# Editing a nanobody against the response regulator KdpE

The nanobody covers a mostly helical patch on an actinomycete KdpE, the OmpR-family response regulator of the KDP operon. Aromatic and aliphatic side chains share this surface with threonines and charged residues, some on neighbouring loops.

Target sequence, possibly a single domain: MGDLVIDLARKRVAREGTDVRLTPTEWAFLELLARNAGRLVTREQVLREVWGPGYEHESHYLRVYAAQLRRKLEADPARPRHLLTTSGLGYTLEP

Starting nanobody: DVQLQASGGGSVQAGGSLRLSCVASQNITDENLMGWYRQVPGSQRERVALILAGYSSYAGSVEGRFTISRDNAKNSIYLQMNNLKPEDSAVYYCRAEYYEDYWGQGTQVTVSS

The predicted pose of the binder on its target:
Amino acid sequence: MGDLVIDLARKRVAREGTDVRLTPTEWAFLELLARNAGRLVTREQVLREVWGPGYEHESHYLRVYAAQLRRKLEADPARPRHLLTTSGLGYTLEP
Amino acid sequence: DVQLQASGGGSVQAGGSLRLSCVASQNITDENLMGWYRQVPGSQRERVALILAGYSSYAGSVEGRFTISRDNAKNSIYLQMNNLKPEDSAVYYCRAEYYEDYWGQGTQVTVSS
Repeated sequence: MGDLVIDLARKRVAREGTDVRLTPTEWAFLELLARNAGRLVTREQVLREVWGPGYEHESHYLRVYAAQLRRKLEADPARPRHLLTTSGLGYTLEP
Repeated sequence: DVQLQASGGGSVQAGGSLRLSCVASQNITDENLMGWYRQVPGSQRERVALILAGYSSYAGSVEGRFTISRDNAKNSIYLQMNNLKPEDSAVYYCRAEYYEDYWGQGTQVTVSS
């Protein structure tokens, strides 16, 4: 994708050539999706991997972070092209 | 760099209450993930409560007894601890996530039976 570059080794992401600062939790969420690019990652898996065991039911945190990532990374956060939600199931990152 | 100062610990009998405070040296907003953790000697630090954008979550062992709150105007979060049990005795640490994770120095809570 020409407009979004994710560098897992350096823990950096750039949009249209400009680095975007993320919090550790925002980065952990994006990294998980990027390592599974093109595949659905369930809400429960994101919560377990980013926050740890016992948080699998706290879906409100996911909605907050998805909105924050879209504001930072999508050209139009209301019509995302990269960070996609599959309603009721989870998230997919499309490169 | 962010400094976090935790306070409010002390000794209390079982069934009692304490209120912990944590003051940050920089402004906090609803987008900062903040929370409380606790640790007894010889164990891993464990999550007690988290707060983000008005949403709160708790470890099962404290749910219904502890309440986390945030006051952005005072750069502070709080932990109201009610119906304390001896098992709640620990050093309580506050945490704040800016572009890095920051931790307070801890405040001791001791609950006697």

Numbering runs sequentially along each chain, without an antibody scheme, and every edit is on the binder. All structures and changes in binding here are predictions; none is measured.

## Candidate 1

This candidate has valine in place of Ser57 in CDR2 and tryptophan in place of Tyr98 in CDR3. Ser57 rests against target Glu58 and hydrogen-bonds to target Tyr61, while Tyr98 only grazes target Thr23 and Pro24.

After these edits, predicted affinity is lower, so the starting design stays. No reliable complex emerges. Losing the serine hydroxyl could be responsible, but so could the bulkier tryptophan.

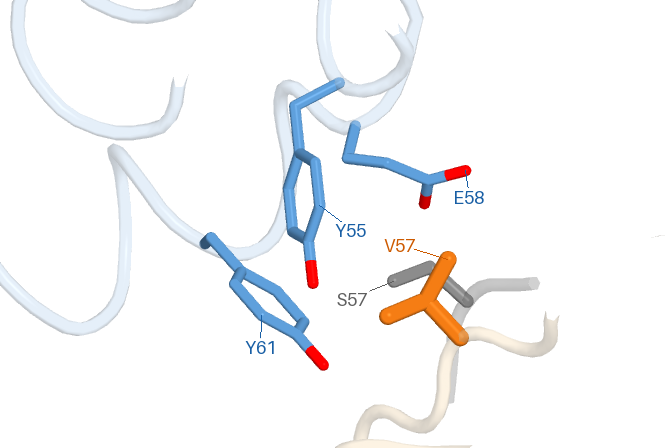
Valine in place of Ser57 near target Tyr55, Glu58 and Tyr61, with the old side chain gray, the new one orange and target residues blue. In every panel, a dashed line is a polar contact in that particular model; the text follows the consensus of the predictions, so the two can differ.

## Candidate 2

The edit is glutamate in place of Leu50, a CDR2 residue that hydrogen-bonds to target Tyr61 through its backbone.

The modelled interaction benefits, and this becomes the running best. Glu50 lies against target Tyr55 and hydrogen-bonds to both it and target Tyr61. A carboxylate is a good acceptor for tyrosine hydroxyls, which probably explains the gain. Binder Arg47, in the framework, also gains a bond to the backbone of target Gly54.

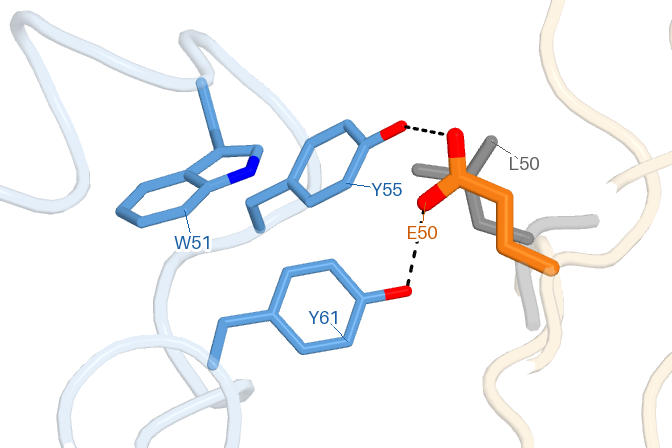
Glutamate in place of Leu50, with target Trp51, Tyr55 and Tyr61.

## Candidate 3

Next comes methionine in place of Glu100, a CDR3 residue that just brushes target Pro24.

Computed binding is essentially unaltered, and the edit is not kept. Methionine makes the same marginal contact, suggesting that this side chain contributes little.

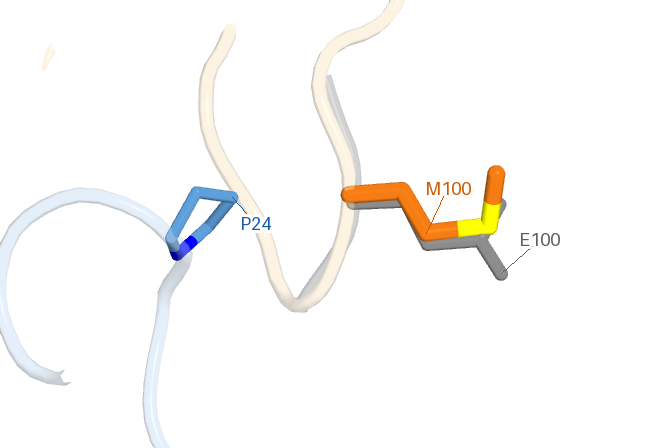
Methionine in place of Glu100, beside target Pro24.

## Candidate 4

CDR3 takes threonine in place of Glu97 and leucine in place of Glu100. Glu97 sits against target Thr23 and Pro24 and hydrogen-bonds to target Tyr65 and Thr25, including the latter's backbone. Glu100 hardly reaches target Pro24.

The pair yields a binder predicted to grip far less firmly than the running best, with no dependable bound structure. Threonine, shorter and uncharged, probably cannot sustain the glutamate's bonds, though leucine may contribute too.

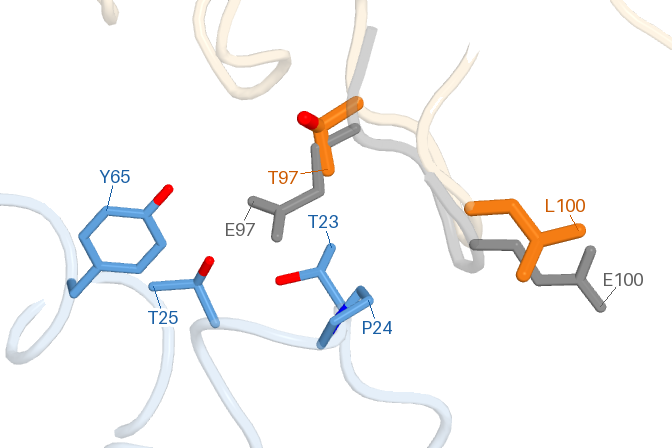
Threonine in place of Glu97 and leucine in place of Glu100, with target Thr23, Pro24, Thr25 and Tyr65.

## Candidate 5

Here the only edit is valine in place of Glu97, the residue bonded to target Thr25 and Tyr65.

After this edit, predicted affinity is much lower, and the binder cannot be placed with confidence. Changing position 97 is therefore enough for a large loss, presumably because valine's side chain cannot accept hydrogen bonds.

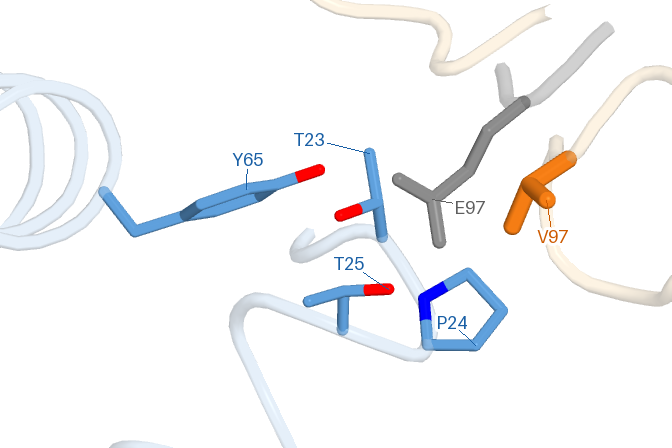
Valine in place of Glu97, with target Thr23, Pro24, Thr25 and Tyr65.

## Candidate 6

This candidate puts tryptophan in place of Leu33 in CDR1 and tyrosine in place of Leu52 in CDR2. Leu33 scarcely reaches target Tyr61 and Tyr65, while Leu52 nestles against target Val64 and Tyr65.

The predicted interaction benefits, and both edits carry forward. Trp33 meets target Trp51 and Tyr55 and hydrogen-bonds to target Tyr61. Tyr52 keeps the leucine's contacts and adds a bond to target Glu26. The large indole plausibly fills space among the target's aromatic rings, but neither edit is tested alone.

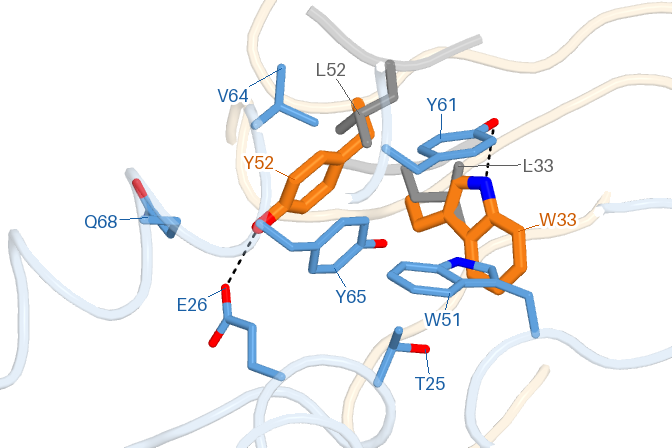
Tryptophan in place of Leu33 and tyrosine in place of Leu52, with target Glu26, Trp51, Tyr61, Val64 and Tyr65.

## Candidate 7

The edits are arginine in place of Trp33 and aspartate in place of Glu97. Trp33 contacts target Trp51, Tyr55 and Tyr61, and Glu97 holds target Thr25 by both side chain and backbone.

Computed binding is much weaker. Arg33 bonds to target Thr25 and Tyr65 but abandons target Trp51 and Tyr55. Asp97 keeps the side-chain bond to target Thr25 and loses the backbone one. Lost aromatic packing and the acid's shorter reach may both matter.

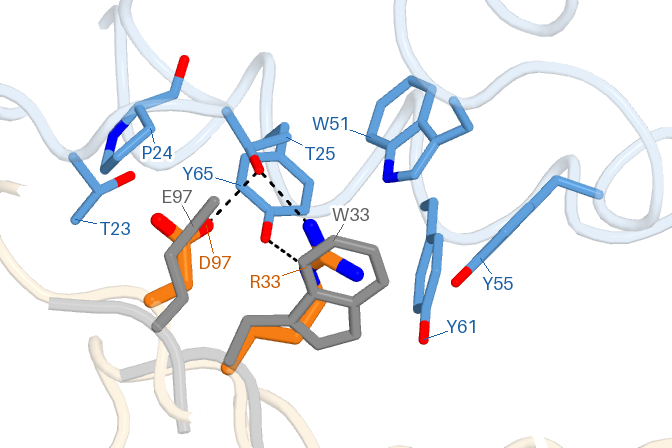
Arginine in place of Trp33 and aspartate in place of Glu97, with target Thr25, Trp51, Tyr55, Tyr61 and Tyr65.

## Candidate 8

Aspartate goes in place of Glu31 in CDR1, and leucine returns in place of Tyr52. Glu31 bonds to target Gln68 and pairs with target Lys72, but lies near the like charge of target Glu26. Tyr52 bonds to that same glutamate and contacts target Val64 and Tyr65.

The resulting binder is predicted to grip more firmly and becomes the running best. Asp31 lies against target Gln68 and forms a salt bridge with target Arg71, while Leu52 covers target Tyr61, Val64 and Tyr65. Less charge repulsion and a better hydrophobic fit are both possible reasons.

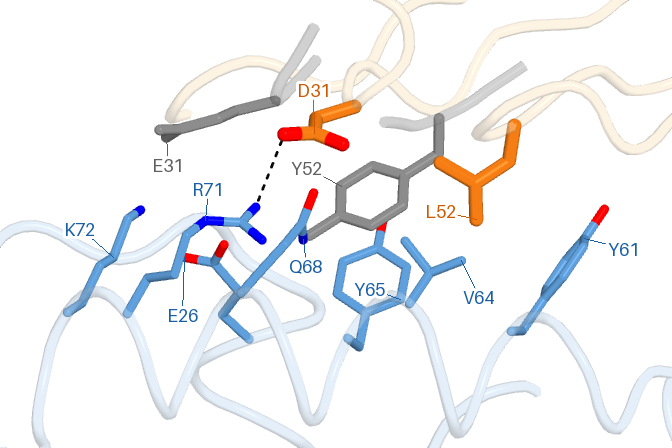
Aspartate in place of Glu31 and leucine in place of Tyr52, with target Glu26, Val64, Gln68, Arg71 and Lys72.

## Candidate 9

This one has arginine in place of Leu52 and glutamine in place of Tyr99. Leu52 occupies the patch around target Val64, and Tyr99, in CDR3, lies along target Arg21, Leu22 and Thr23.

After these edits, expected affinity is far lower, with no trustworthy complex to inspect. Both replace a packing side chain with a flexible, polar one, so either could be costly.

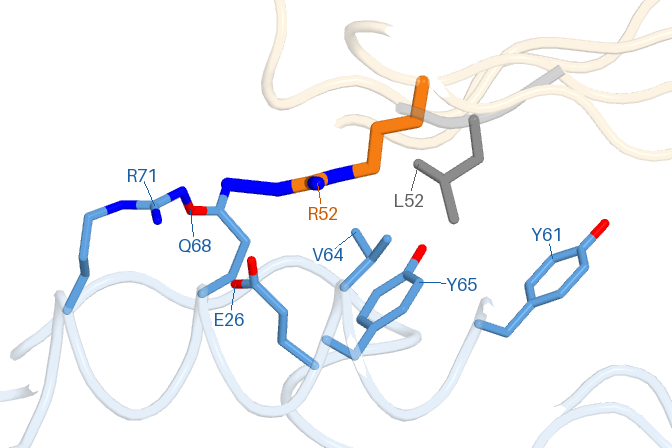
Arginine in place of Leu52, with target Tyr61, Val64, Tyr65 and Arg71.

## Candidate 10

Now glycine stands in place of Trp33 and leucine in place of Glu50. Trp33 contacts target Trp51, Tyr55, Tyr61 and Tyr65, and Glu50 hydrogen-bonds to target Tyr55 and Tyr61.

The modelled interaction suffers badly, and the binding geometry is uncertain. The likely reason is that the target's aromatic cluster loses a packing partner and a hydrogen-bond acceptor together.

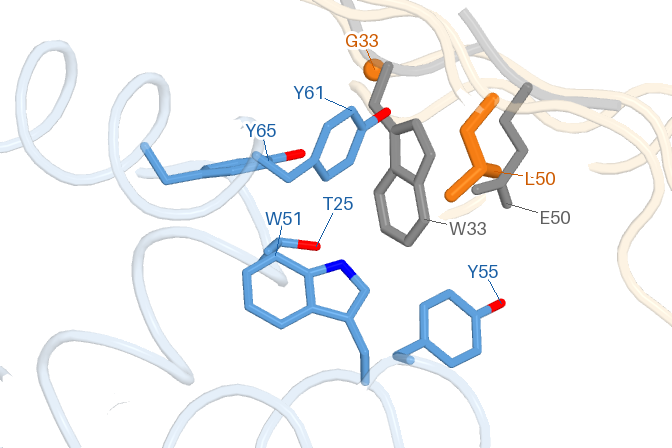
Glycine in place of Trp33 and leucine in place of Glu50, with target Trp51, Tyr55, Tyr61 and Tyr65.

## Candidate 11

Two amides come in: glutamine in place of Glu50, the partner of target Tyr55 and Tyr61, and asparagine in place of Tyr99, which lines the target loop from Arg21 to Thr23.

Computed binding is far weaker, and no convincing arrangement appears. Glutamine keeps the length but drops the charge, while asparagine offers much less surface than tyrosine. Either might account for the loss.

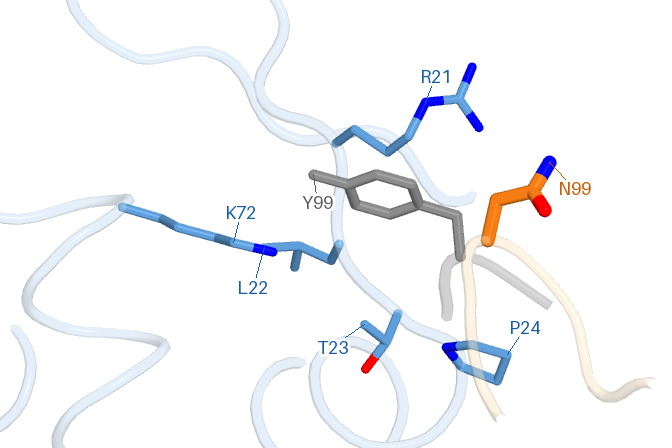
Asparagine in place of Tyr99, with target Arg21, Leu22 and Thr23.

## Candidate 12

Leucine in place of Glu50 is now tried alone, restoring the starting residue where glutamate bonds to target Tyr55 and Tyr61.

This yields a binder expected to grip much less firmly than the running best, with no reliable placement. As in candidate 2, glutamate is preferred, probably for its bonds to the tyrosines. The starting design does dock with Leu50, so the cost may depend on the surrounding residues.

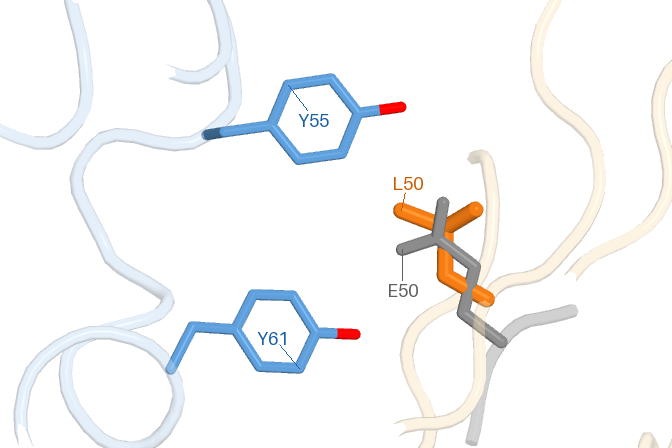
Leucine in place of Glu50, with target Tyr55 and Tyr61.

## Candidate 13

The edits are phenylalanine in place of the binder's own Tyr55, a CDR2 residue resting on target His60, and threonine in place of Tyr98, which skims target Thr23 and Pro24.

After both, predicted affinity is lower. Phe55 keeps its contact with target His60 and adds target Val64, while Thr98 stays peripheral. The contacts do not explain the decline.

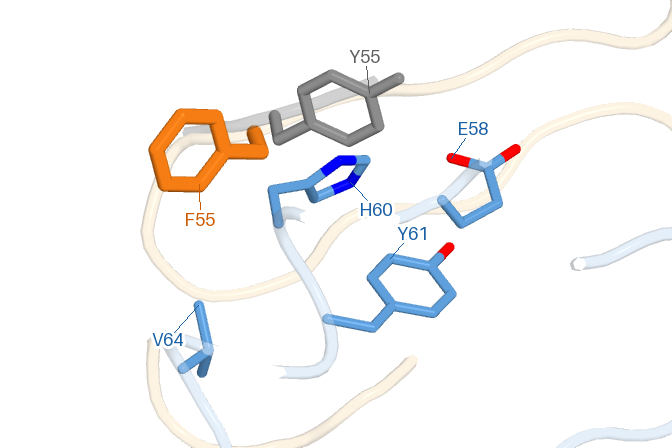
Phenylalanine in place of binder Tyr55, with target His60, Tyr61 and Val64.

## Candidate 14

Aspartate in place of Glu97 is the sole edit. Glu97 now hydrogen-bonds to target Thr23, Thr25 and Tyr65, plus the Thr25 backbone, and fits against target Thr23 and Pro24.

The predicted interaction suffers greatly. Asp97 retains the side-chain bonds but loses the backbone bond and the packing. With charge unchanged, the likely problem is reach, since aspartate is one methylene shorter.

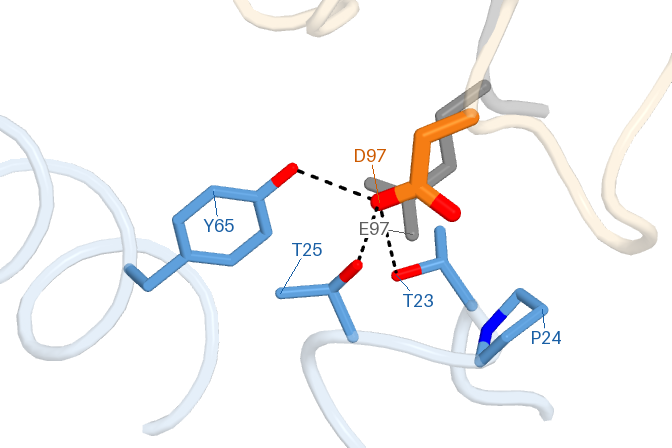
Aspartate in place of Glu97, with target Thr23, Pro24, Thr25 and Tyr65.

## Candidate 15

This candidate has aspartate in place of Ser57, which hydrogen-bonds to target Tyr61.

Computed binding is much weaker, and no credible complex is found. Repulsion from nearby target Glu58 is one possibility. A need for a small hydroxyl side chain would fit both this result and candidate 1.

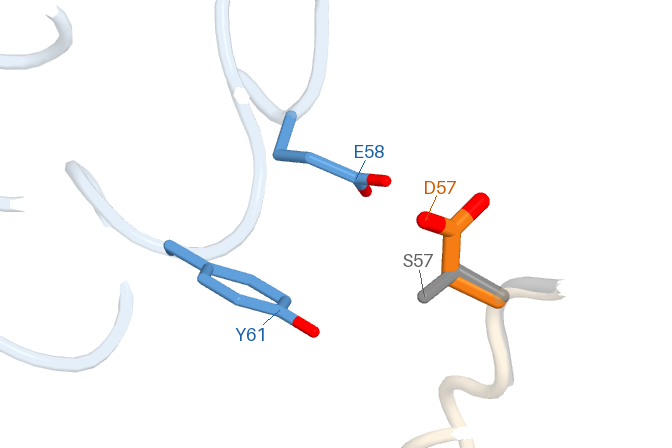
Aspartate in place of Ser57, overlaid on the running best's pose, with target Glu58 and Tyr61.

## Candidate 16

Phenylalanine in place of Tyr98 removes a hydroxyl from a residue in only glancing contact with target Thr23 and Pro24.

This binder is predicted to grip about as firmly as the running best, which stays unchanged. Phe98 remains at the edge of the interface, so the hydroxyl appears dispensable.

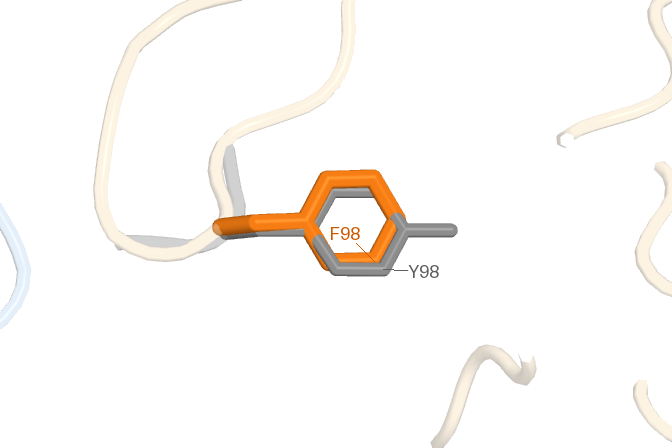
Phenylalanine in place of Tyr98, with no target residue near enough to draw.

## Candidate 17

Histidine goes in place of both Leu52 and Tyr98. Leu52 covers target Tyr61, Val64 and Tyr65, whereas Tyr98 only brushes target Thr23 and Pro24.

After these edits, predicted affinity is far lower. His52 keeps the leucine's partners and adds a bond to target Gln68, and His98 stays marginal, so the contacts offer no clear explanation. Burying a polar imidazole may be costly, but the two edits are not separated.

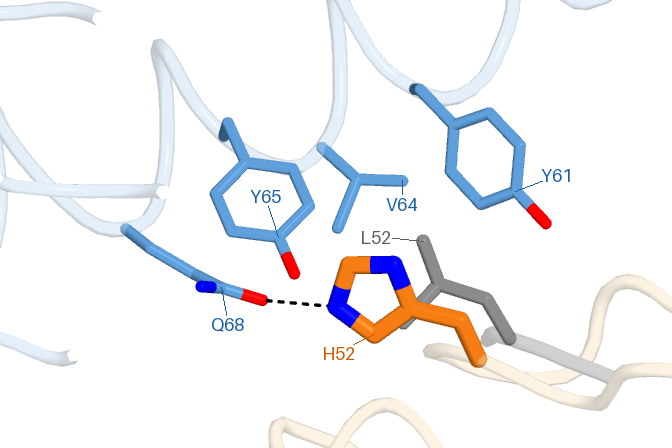
Histidine in place of Leu52, with target Tyr61, Val64, Tyr65 and Gln68.

## What this target wants from a binder

The best design overall is candidate 8, with aspartate in place of Glu31, tryptophan in place of Leu33 and glutamate in place of Leu50. It is predicted to bind far better than the start, with a confidently modelled interface.

Final sequence: DVQLQASGGGSVQAGGSLRLSCVASQNITDDNWMGWYRQVPGSQRERVAEILAGYSSYAGSVEGRFTISRDNAKNSIYLQMNNLKPEDSAVYYCRAEYYEDYWGQGTQVTVSS

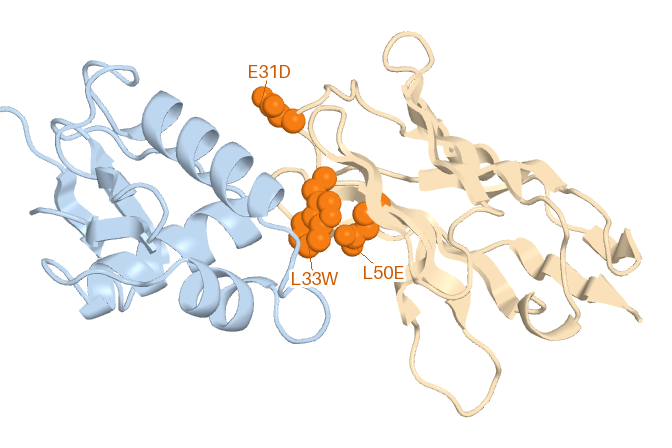
The final complex, with the target pale blue, the binder pale orange and side chains that differ from the start as orange spheres.

The predictions most clearly favor two binder glutamates, each supported by single edits: Glu97 reaching target Thr23, Thr25 and Tyr65, and Glu50 bonding to target Tyr55 and Tyr61. They also favor a small serine at binder position 57, beside target Tyr61.

Paired edits give less certain support for a large aromatic at binder position 33 among the target's rings, leucine at 52 over target Val64, aspartate at 31 facing target Arg71, and tyrosine at 99 along the loop that holds target Arg21. The binder's edge tolerates methionine at 100 and phenylalanine at 98, although other replacements at 98 appear only in pairs predicted to bind more weakly.

On the binder, the predictions argue against shortening Glu97, making Glu50 hydrophobic or putting aspartate at 57. More tentatively, they disfavor removing the rings at 33 and 99, or placing arginine or histidine at 52.